# A helical minibinder against a Burkholderiales DUF2141 protein

The target was a DUF2141 domain-containing protein from Burkholderiales, possibly just one domain of it: MSIARLPSRLGTWGLLAASAVAVSAHAMDLTVTIEGKDLGKGVVQAALYRGAEGWLKDKPVRGETVRAGADGRAVVVFRGLEPGRYGMSAFHDENADGKLDTYPLGIPREAYGFSRDARGLFGPPSFDASAVDLQKDTAIAVQVK

The starting design was an 87-residue minibinder: GPPGGRSARDQYDPARTRRFLRELEEIAREIEEEEKRALLRRLAELTRRLLASGSEEDVEAVYRYMEENRERLHEAFERYEERRRAQ

Modelled complex:
């Protein structure tokens, strides 16, 4: 049985590099607690986007498949983010096919939601309505329904 | 003058709403089940009201109706798709 290879890690144990380094530049974590009905069935697909360009298109900056924990909530942590504005989408993927299925008129079949609980009428919300301005480690909640 | 403080502008697009209404009315005409057809016609009525007013109140009325009737709307759309596949 193979033992995992040594993980790649940034730097040595901090002490030598901690002096003048502006650690403020590049290591922000965004923790998202996703809430919804019966999230224990299937998985939650979470996607993170940076800036309005590419919002909800096929290339998020991060994507995670997350299972609900014992409390019925799905928690995702997006680590090592640069400061800036981010929008997040989530949906409850009951059949685990990785895609948000729709009815006619583009109406989602599955529970879904966006950061800041933004919503749009007859379509998704704008990036601006969804955006979290990430300037420090941040925790948010998102409802899918 | 300076822009107004209307939040509904960021959530409401009249062109998208007109397309939604047209497609919804087409679907409603093809649904045989009276209860499901009536459900879609009520959504169409609320959507027409929104197009006439552009008001935040009417945006919220459409949102509320769709949320309150989500399962029934899904069932109506599933029946519509099933019927079209059988043709």
């Amino acid at each position: 049985m193979s033992i995992a290879r040594l993980p790649s890690r940034l730097g040595t144990w901090g002490l030598l590099a901690a002096s003048a380094v502006a650690v403020s530049a590049h290591a922000m974590d965004l923790t998202v607690t996703i809430e919804g009905k019966d999230l224990g069935k299937g998985v939650v697909q979470a996607a993170l986007y940076r800036g309005a360009e590419g919002w909800l298109k096929d290339k998020p900056v991060r994507g995670e498949t997350v299972r609900a924990g014992a409390d019925g909530r799905a928690v995702v942590v997006f680590r090592g983010l640069e400061p800036g504005r981010y929008g997040m989408s989530a949906f409850h993927d009951e059949n685990a096919d990785g895609k948000l299925d729709t009815y006619p008129l583009g109406i989602p079949r599955e529970a879904y939601g966006f950061s800041r609980d933004a919503r749009g009428l007859f379509g998704p919300p704008s990036f601006d309505a969804s955006a979290v301005d990430l300037q420090k480690d941040t925790a948010i909640a998102v409802q899918v329904k | 003058g300076p822009p107004g403080g209307r939040s509904a502008r960021d959530q409401y697009d009249p062109a998208r709403t007109r397309r939604f209404l047209r497609e919804l009315e087409e679907i409603a005409r093809e649904i045989e089940e009276e209860e499901k057809r009536a459900l879609l016609r009520r959504l169409a009525e609320l959507t027409r009201r929104l197009l006439a007013s552009g008001s935040e109140e009417d945006v919220e009325a459409v949102y509320r109706y769709m949320e309150e009737n989500r399962e029934r709307l899904h069932e109506a759309f599933e029946r519509y798709e099933e019927r079209r596949r059988a043709q």

The site combined a strand and loop running from target Y103 to R109 with a loop around target R119, L121 and F122. Below, residues numbered above 100 belong to the target and the rest to the binder. Every structure, like every gain, loss or tie in binding, was a computational estimate, not a measurement.

## Helices 1 and 3 across the site

The first trial changed D to N at position 58, a helix 3 residue with no lasting target contact. The predicted interaction was undisturbed by this mutation. N58 made no steady contact either, so the lost charge probably mattered little, and D58 stayed.

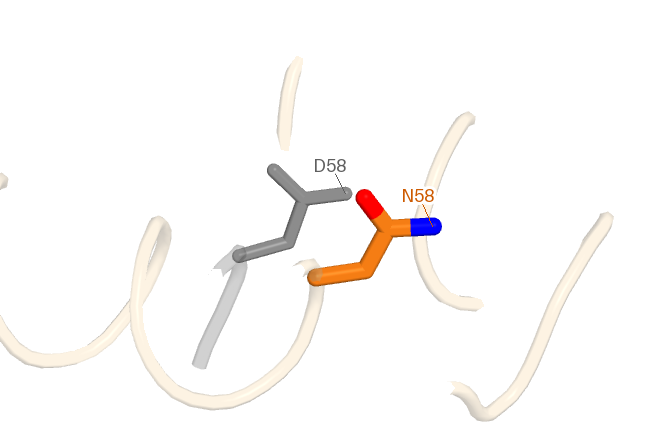
D to N at position 58, with no target residue near enough to draw; close-ups show old side chains in gray, new ones in orange and target residues in blue. These views use one predicted model apiece and draw its polar contacts as dashes; the text goes by what most predictions agree on, which may be fewer bonds.

Trial 2 combined R to I at position 16, F to G at 20 and Y to R at 63. R16 had hydrogen-bonded to the backbone of target L121 and F122, F20 had rested on L105 and F122, and Y63 had packed and hydrogen-bonded along R119 to L121. Carrying these mutations, the binder was predicted to bind worse than the starting design. No reliable pose emerged, perhaps because so much of the grip on one loop changed at once.

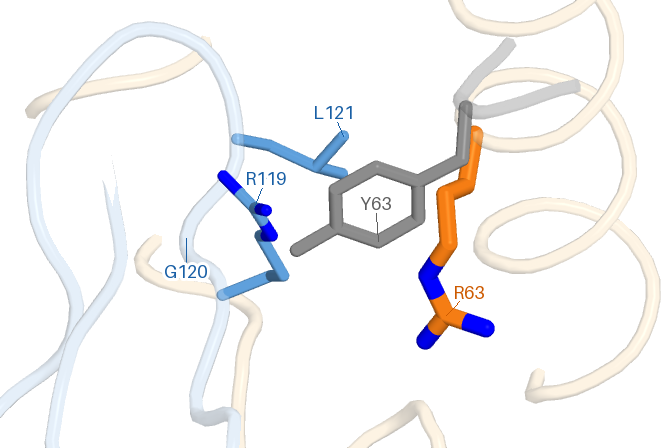
Y to R at position 63, beside target R119, G120 and L121.

Trial 3 changed R to Y at position 16 and Y to Q at 63, the same loop-binding residues, plus L to M at 24, which had touched target L105. On this prediction, the set would make binding far weaker. The binder again could not be placed confidently, so contacts offered no explanation.

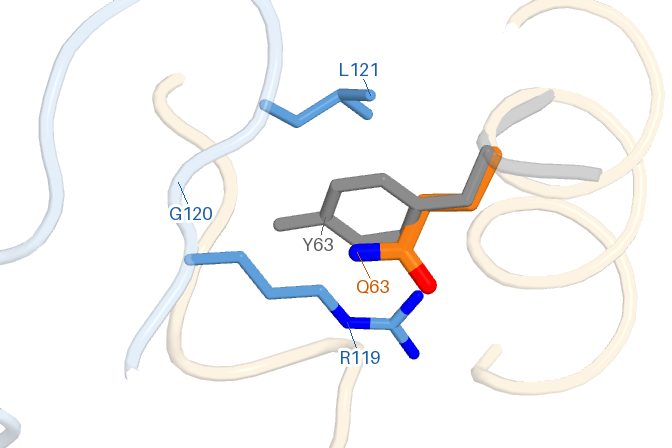
Y to Q at position 63, laid onto the earlier pose, with target R119, G120 and L121.

Trial 4 paired P to A at position 14, which had no steady contact, with F to D at 20, the ring against target L105 and F122. Due to this pair, the modelled interaction was undermined. The binder adopted a different pose, with D20 against P104 and L105 and hydrogen-bonded to the L105 backbone. A small carboxylate was probably a poor substitute between hydrophobic side chains.

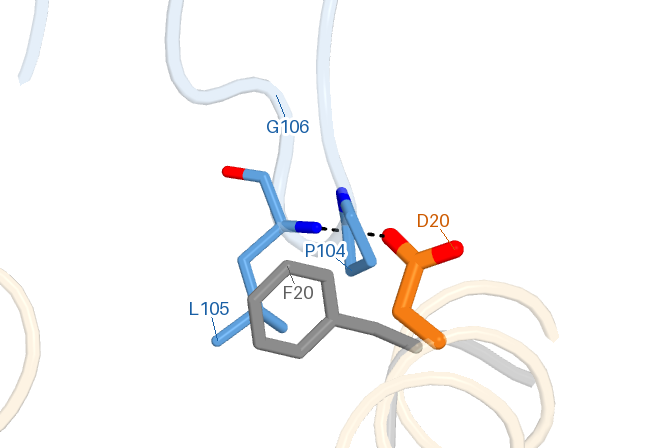
F to D at position 20, with the old binder laid onto the new pose, near target P104, L105 and G106.

## The N-terminal loop and the contacts around L121 and L105

Trial 5 changed Q to E at position 11, a loop residue that had only grazed target R119 to L121. With E11, the binder was predicted to bind better than the starting design. E11 lay against G120 and P125 and hydrogen-bonded to both the backbone and side chain of S126. Y12 also settled onto L121, while V62 lost its packing there and Y63 its hydrogen bond to that residue. Carboxylates accept hydrogen bonds well, which plausibly anchored the loop. This became the best design so far.

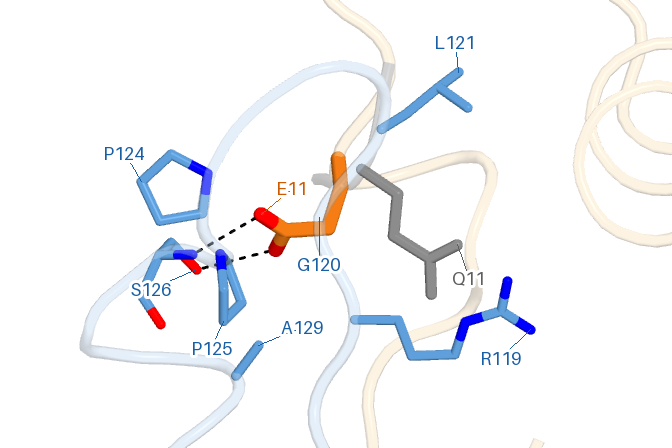
Q to E at position 11, with target residues including G120, P125 and S126.

Trial 6 changed E to D at position 23, Y to I at 63 and E to D at 67. E23 had touched target L105, Y63 had gripped R119 to L121, and E67 had brushed K145. On this prediction, binding would be about the same. D23 still met L105, and I63 packed against R119 and L121 without tyrosine's hydrogen bonds. A new salt bridge from D67 to R119 may have compensated. None of the mutations was kept.

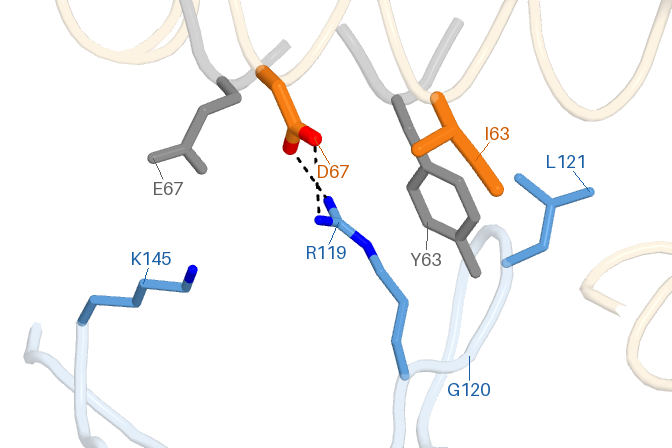
Y to I at position 63 and E to D at 67, with target R119, G120, L121 and K145.

Trial 7 changed E to R at position 23, next to target L105. The charge reversal left the computed interaction essentially undisturbed. R23 leaned on L105 too, suggesting that this contact depended on the side chain's carbon stem more than its charge. E23 stayed.

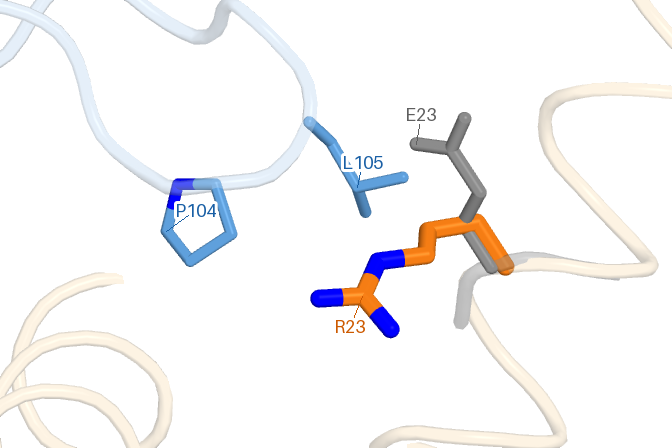
E to R at position 23, beside target P104 and L105.

Trial 8 changed R to I at position 16, V to Y at 59 and R to Q at 70. R16 had hydrogen-bonded to target L121 and lain against F122 and G123, V59 had touched L121, and R70 had touched K145. This binder was expected to bind worse than the best design so far. I16 and Q70 hardly reached the target. Y59 still met L121, but the contacts of Y12 with L121, E11 with P125 and T47 with F122 disappeared. Either the lost hydrogen bond or crowding at 59 could have contributed.

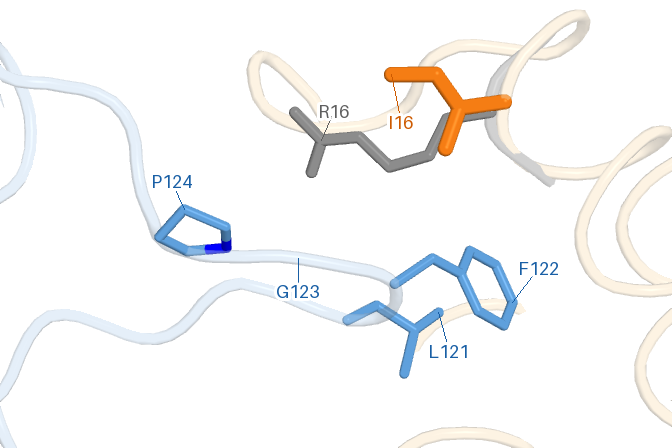
R to I at position 16, facing target L121 to P124.

## The end of helix 3, against Y103 to R109

Trial 9 changed Y to K at position 80, whose ring had rested on target P104. On this prediction, the mutation would make binding weaker. K80 scarcely touched the proline, E81 lost both its P104 contact and its R109 salt bridge, and Y12 left L121. Aromatic rings stack well on proline, and a flexible lysine probably could not hold this end of the helix in place.

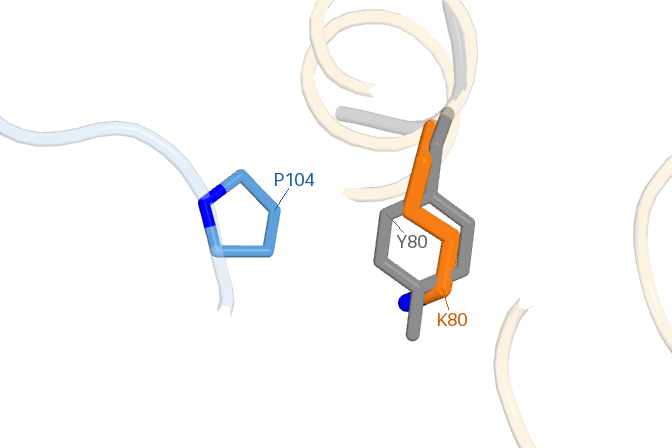
Y to K at position 80, beside target P104.

Trial 10 paired T to S at position 17, against target F122, with F to L at 77, which had spanned Y103, P104, L105 and I107. Due to these mutations, the predicted interaction was reinforced. S17 kept F122, L77 touched only Y103 and L105, and R16 gained a hydrogen bond to the P124 backbone. Smaller side chains may have let the helices seat better, though neither was tested alone. Both were carried forward.

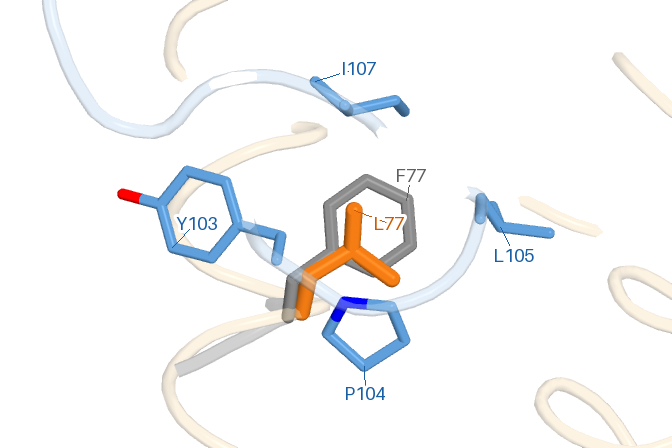
F to L at position 77, with target Y103, P104, L105 and I107.

## The packing around L121 and F122

Trial 11 changed F to G at position 20, Y to F at 63 and E to D at 81. F20 had spanned target L105 and F122, Y63 had hydrogen-bonded to R119 and G120, and E81 had met P104 and R109. Carrying all three, the binder was predicted to bind worse than the best design so far. G20 made almost no contact, F63 lacked the hydrogen bonds, and D81 kept the salt bridge but lost P104. Glycine probably left a hydrophobic gap, which a new contact between L24 and F122 did not make up for.

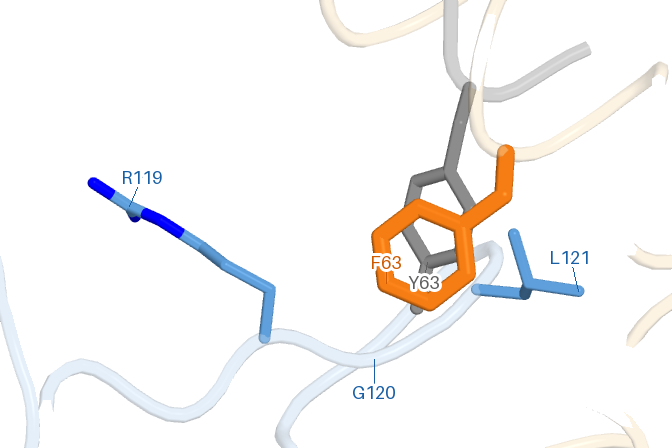
Y to F at position 63, beside target R119, G120 and L121.

Trial 12 changed P to M at position 3, Y to F at 12 and T to Y at 47. P3 had skimmed target R116, Y12 had touched L121, and T47, on helix 2, had touched F122. On this prediction, binding would be far weaker. No trustworthy pose was found. Tyrosine may have been too bulky at 47, but that was only a guess.

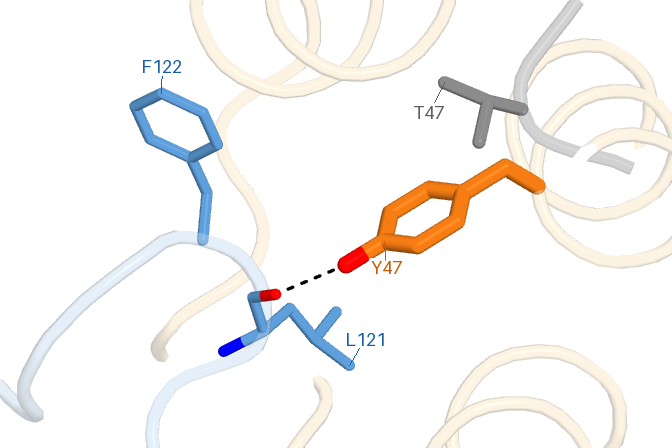
T to Y at position 47, near target L121 and F122.

Trial 13 changed R to L at position 9, which had no steady contact, along with F to W at 20 and T to V at 47. Both F20 and T47 had touched target F122, and F20 also L105. Together these mutations reinforced the modelled interaction. L9 stayed clear of the target, V47 kept F122, and W20 retained both partners while hydrogen-bonding to the L105 backbone. E60 regained a salt bridge to R119 seen in the starting design, although R16 lost its bond to P124. Tryptophan's large ring and NH donor offered a plausible, though not isolated, explanation. All three were kept.

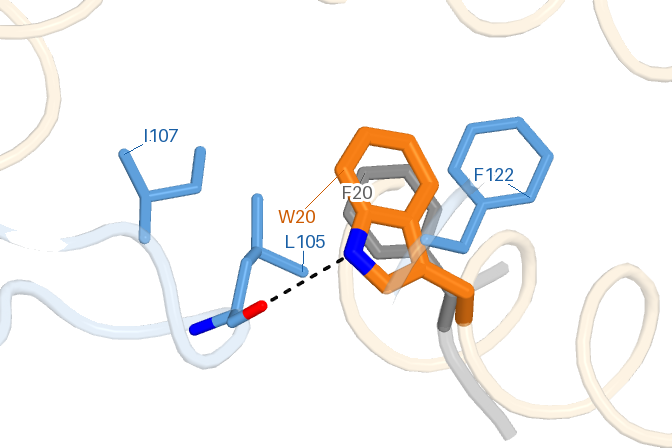
F to W at position 20, with target L105, I107 and F122.

Trial 14 changed V to F at position 59, against target L121. With F59, the binder was expected to bind worse than the best design so far. The ring still touched L121, but Y12 lost that residue, E11 lost P125, and Y63 lost its hydrogen bond to G120. The same E11 and Y12 losses had accompanied Y59, suggesting that a ring here crowded out the binder's own loop.

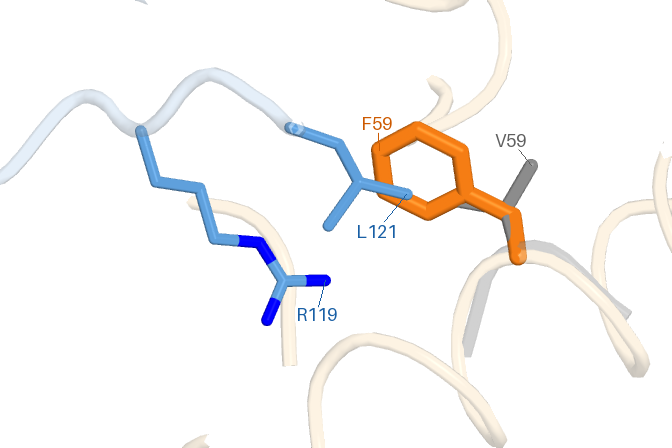
V to F at position 59, beside target R119 and L121.

## Both ends of the interface

Trial 15 changed R to V at position 16, E to V at 78 and Y to I at 80. R16 had held target L121 and F122, E78 had formed a salt bridge with R109, and Y80 had covered P104. On this prediction, the combination would make binding far weaker. V16 and I80 only grazed their partners, and V78 traded the salt bridge for contact with Y103. These short, nonpolar side chains probably loosened both ends at once.

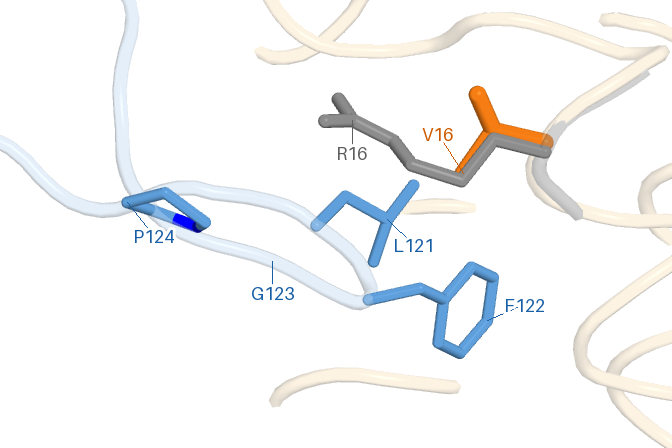
R to V at position 16, facing target L121 to P124.

Trial 16 changed Y to F at positions 12 and 63, and Y to H at 80. These tyrosines had contacted target L121, R119 to L121, and P104, respectively. Due to these mutations, the predicted interaction was undermined. Both phenylalanines kept their packing, but F63 made no hydrogen bonds, H80 hardly reached P104, and E11 lost its packing against S126. The weaker proline contact echoed trial 9, though the missing hydroxyls may also have mattered.

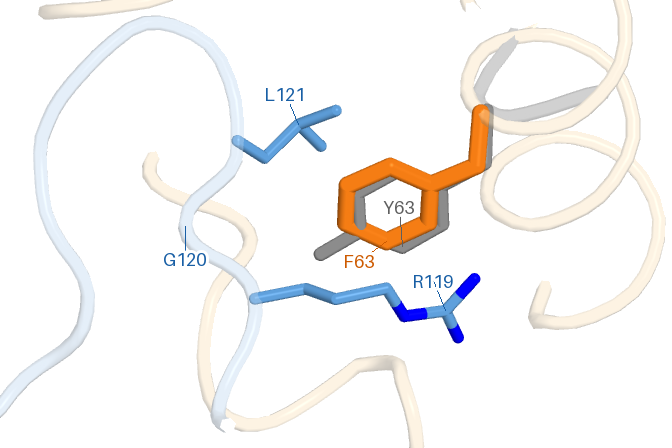
Y to F at position 63, alongside target R119, G120 and L121.

## The whole interface

The best design overall came from trial 13 and carried L9, E11, S17, W20, V47 and L77. It had a confidently modelled interface and was predicted to bind far better than the starting design.

Its sequence was: GPPGGRSALDEYDPARSRRWLRELEEIAREIEEEEKRALLRRLAELVRRLLASGSEEDVEAVYRYMEENRERLHEALERYEERRRAQ

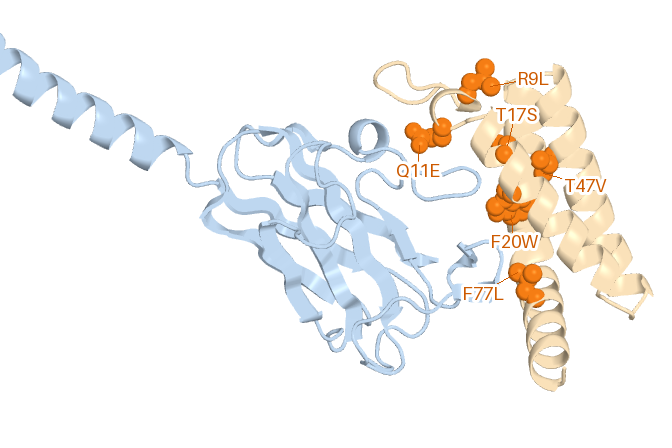
The final complex, with the target in pale blue, the binder in pale orange and the side chains that differ from the start as orange spheres.

The predictions favored a large aromatic at binder position 20, spanning target L105 and F122, with compact side chains at 17, 47, 59 and 77. They also favored polar groups that reached the target's backbone: E11 at S126, R16 at L121, and Y63 at R119 and G120, although I63 was tolerated alongside D67. Y80 suited P104, and glutamates at 60, 78 and 81 complemented R119 and R109. Positions 23 and 58 accepted the changes tried.

The clearest things to avoid, each tested alone, were phenylalanine at 59 and lysine at 80. Replacing R16, putting glycine or aspartate at 20, and putting tyrosine at 47 also accompanied weaker predicted binding, but always in combination with other mutations.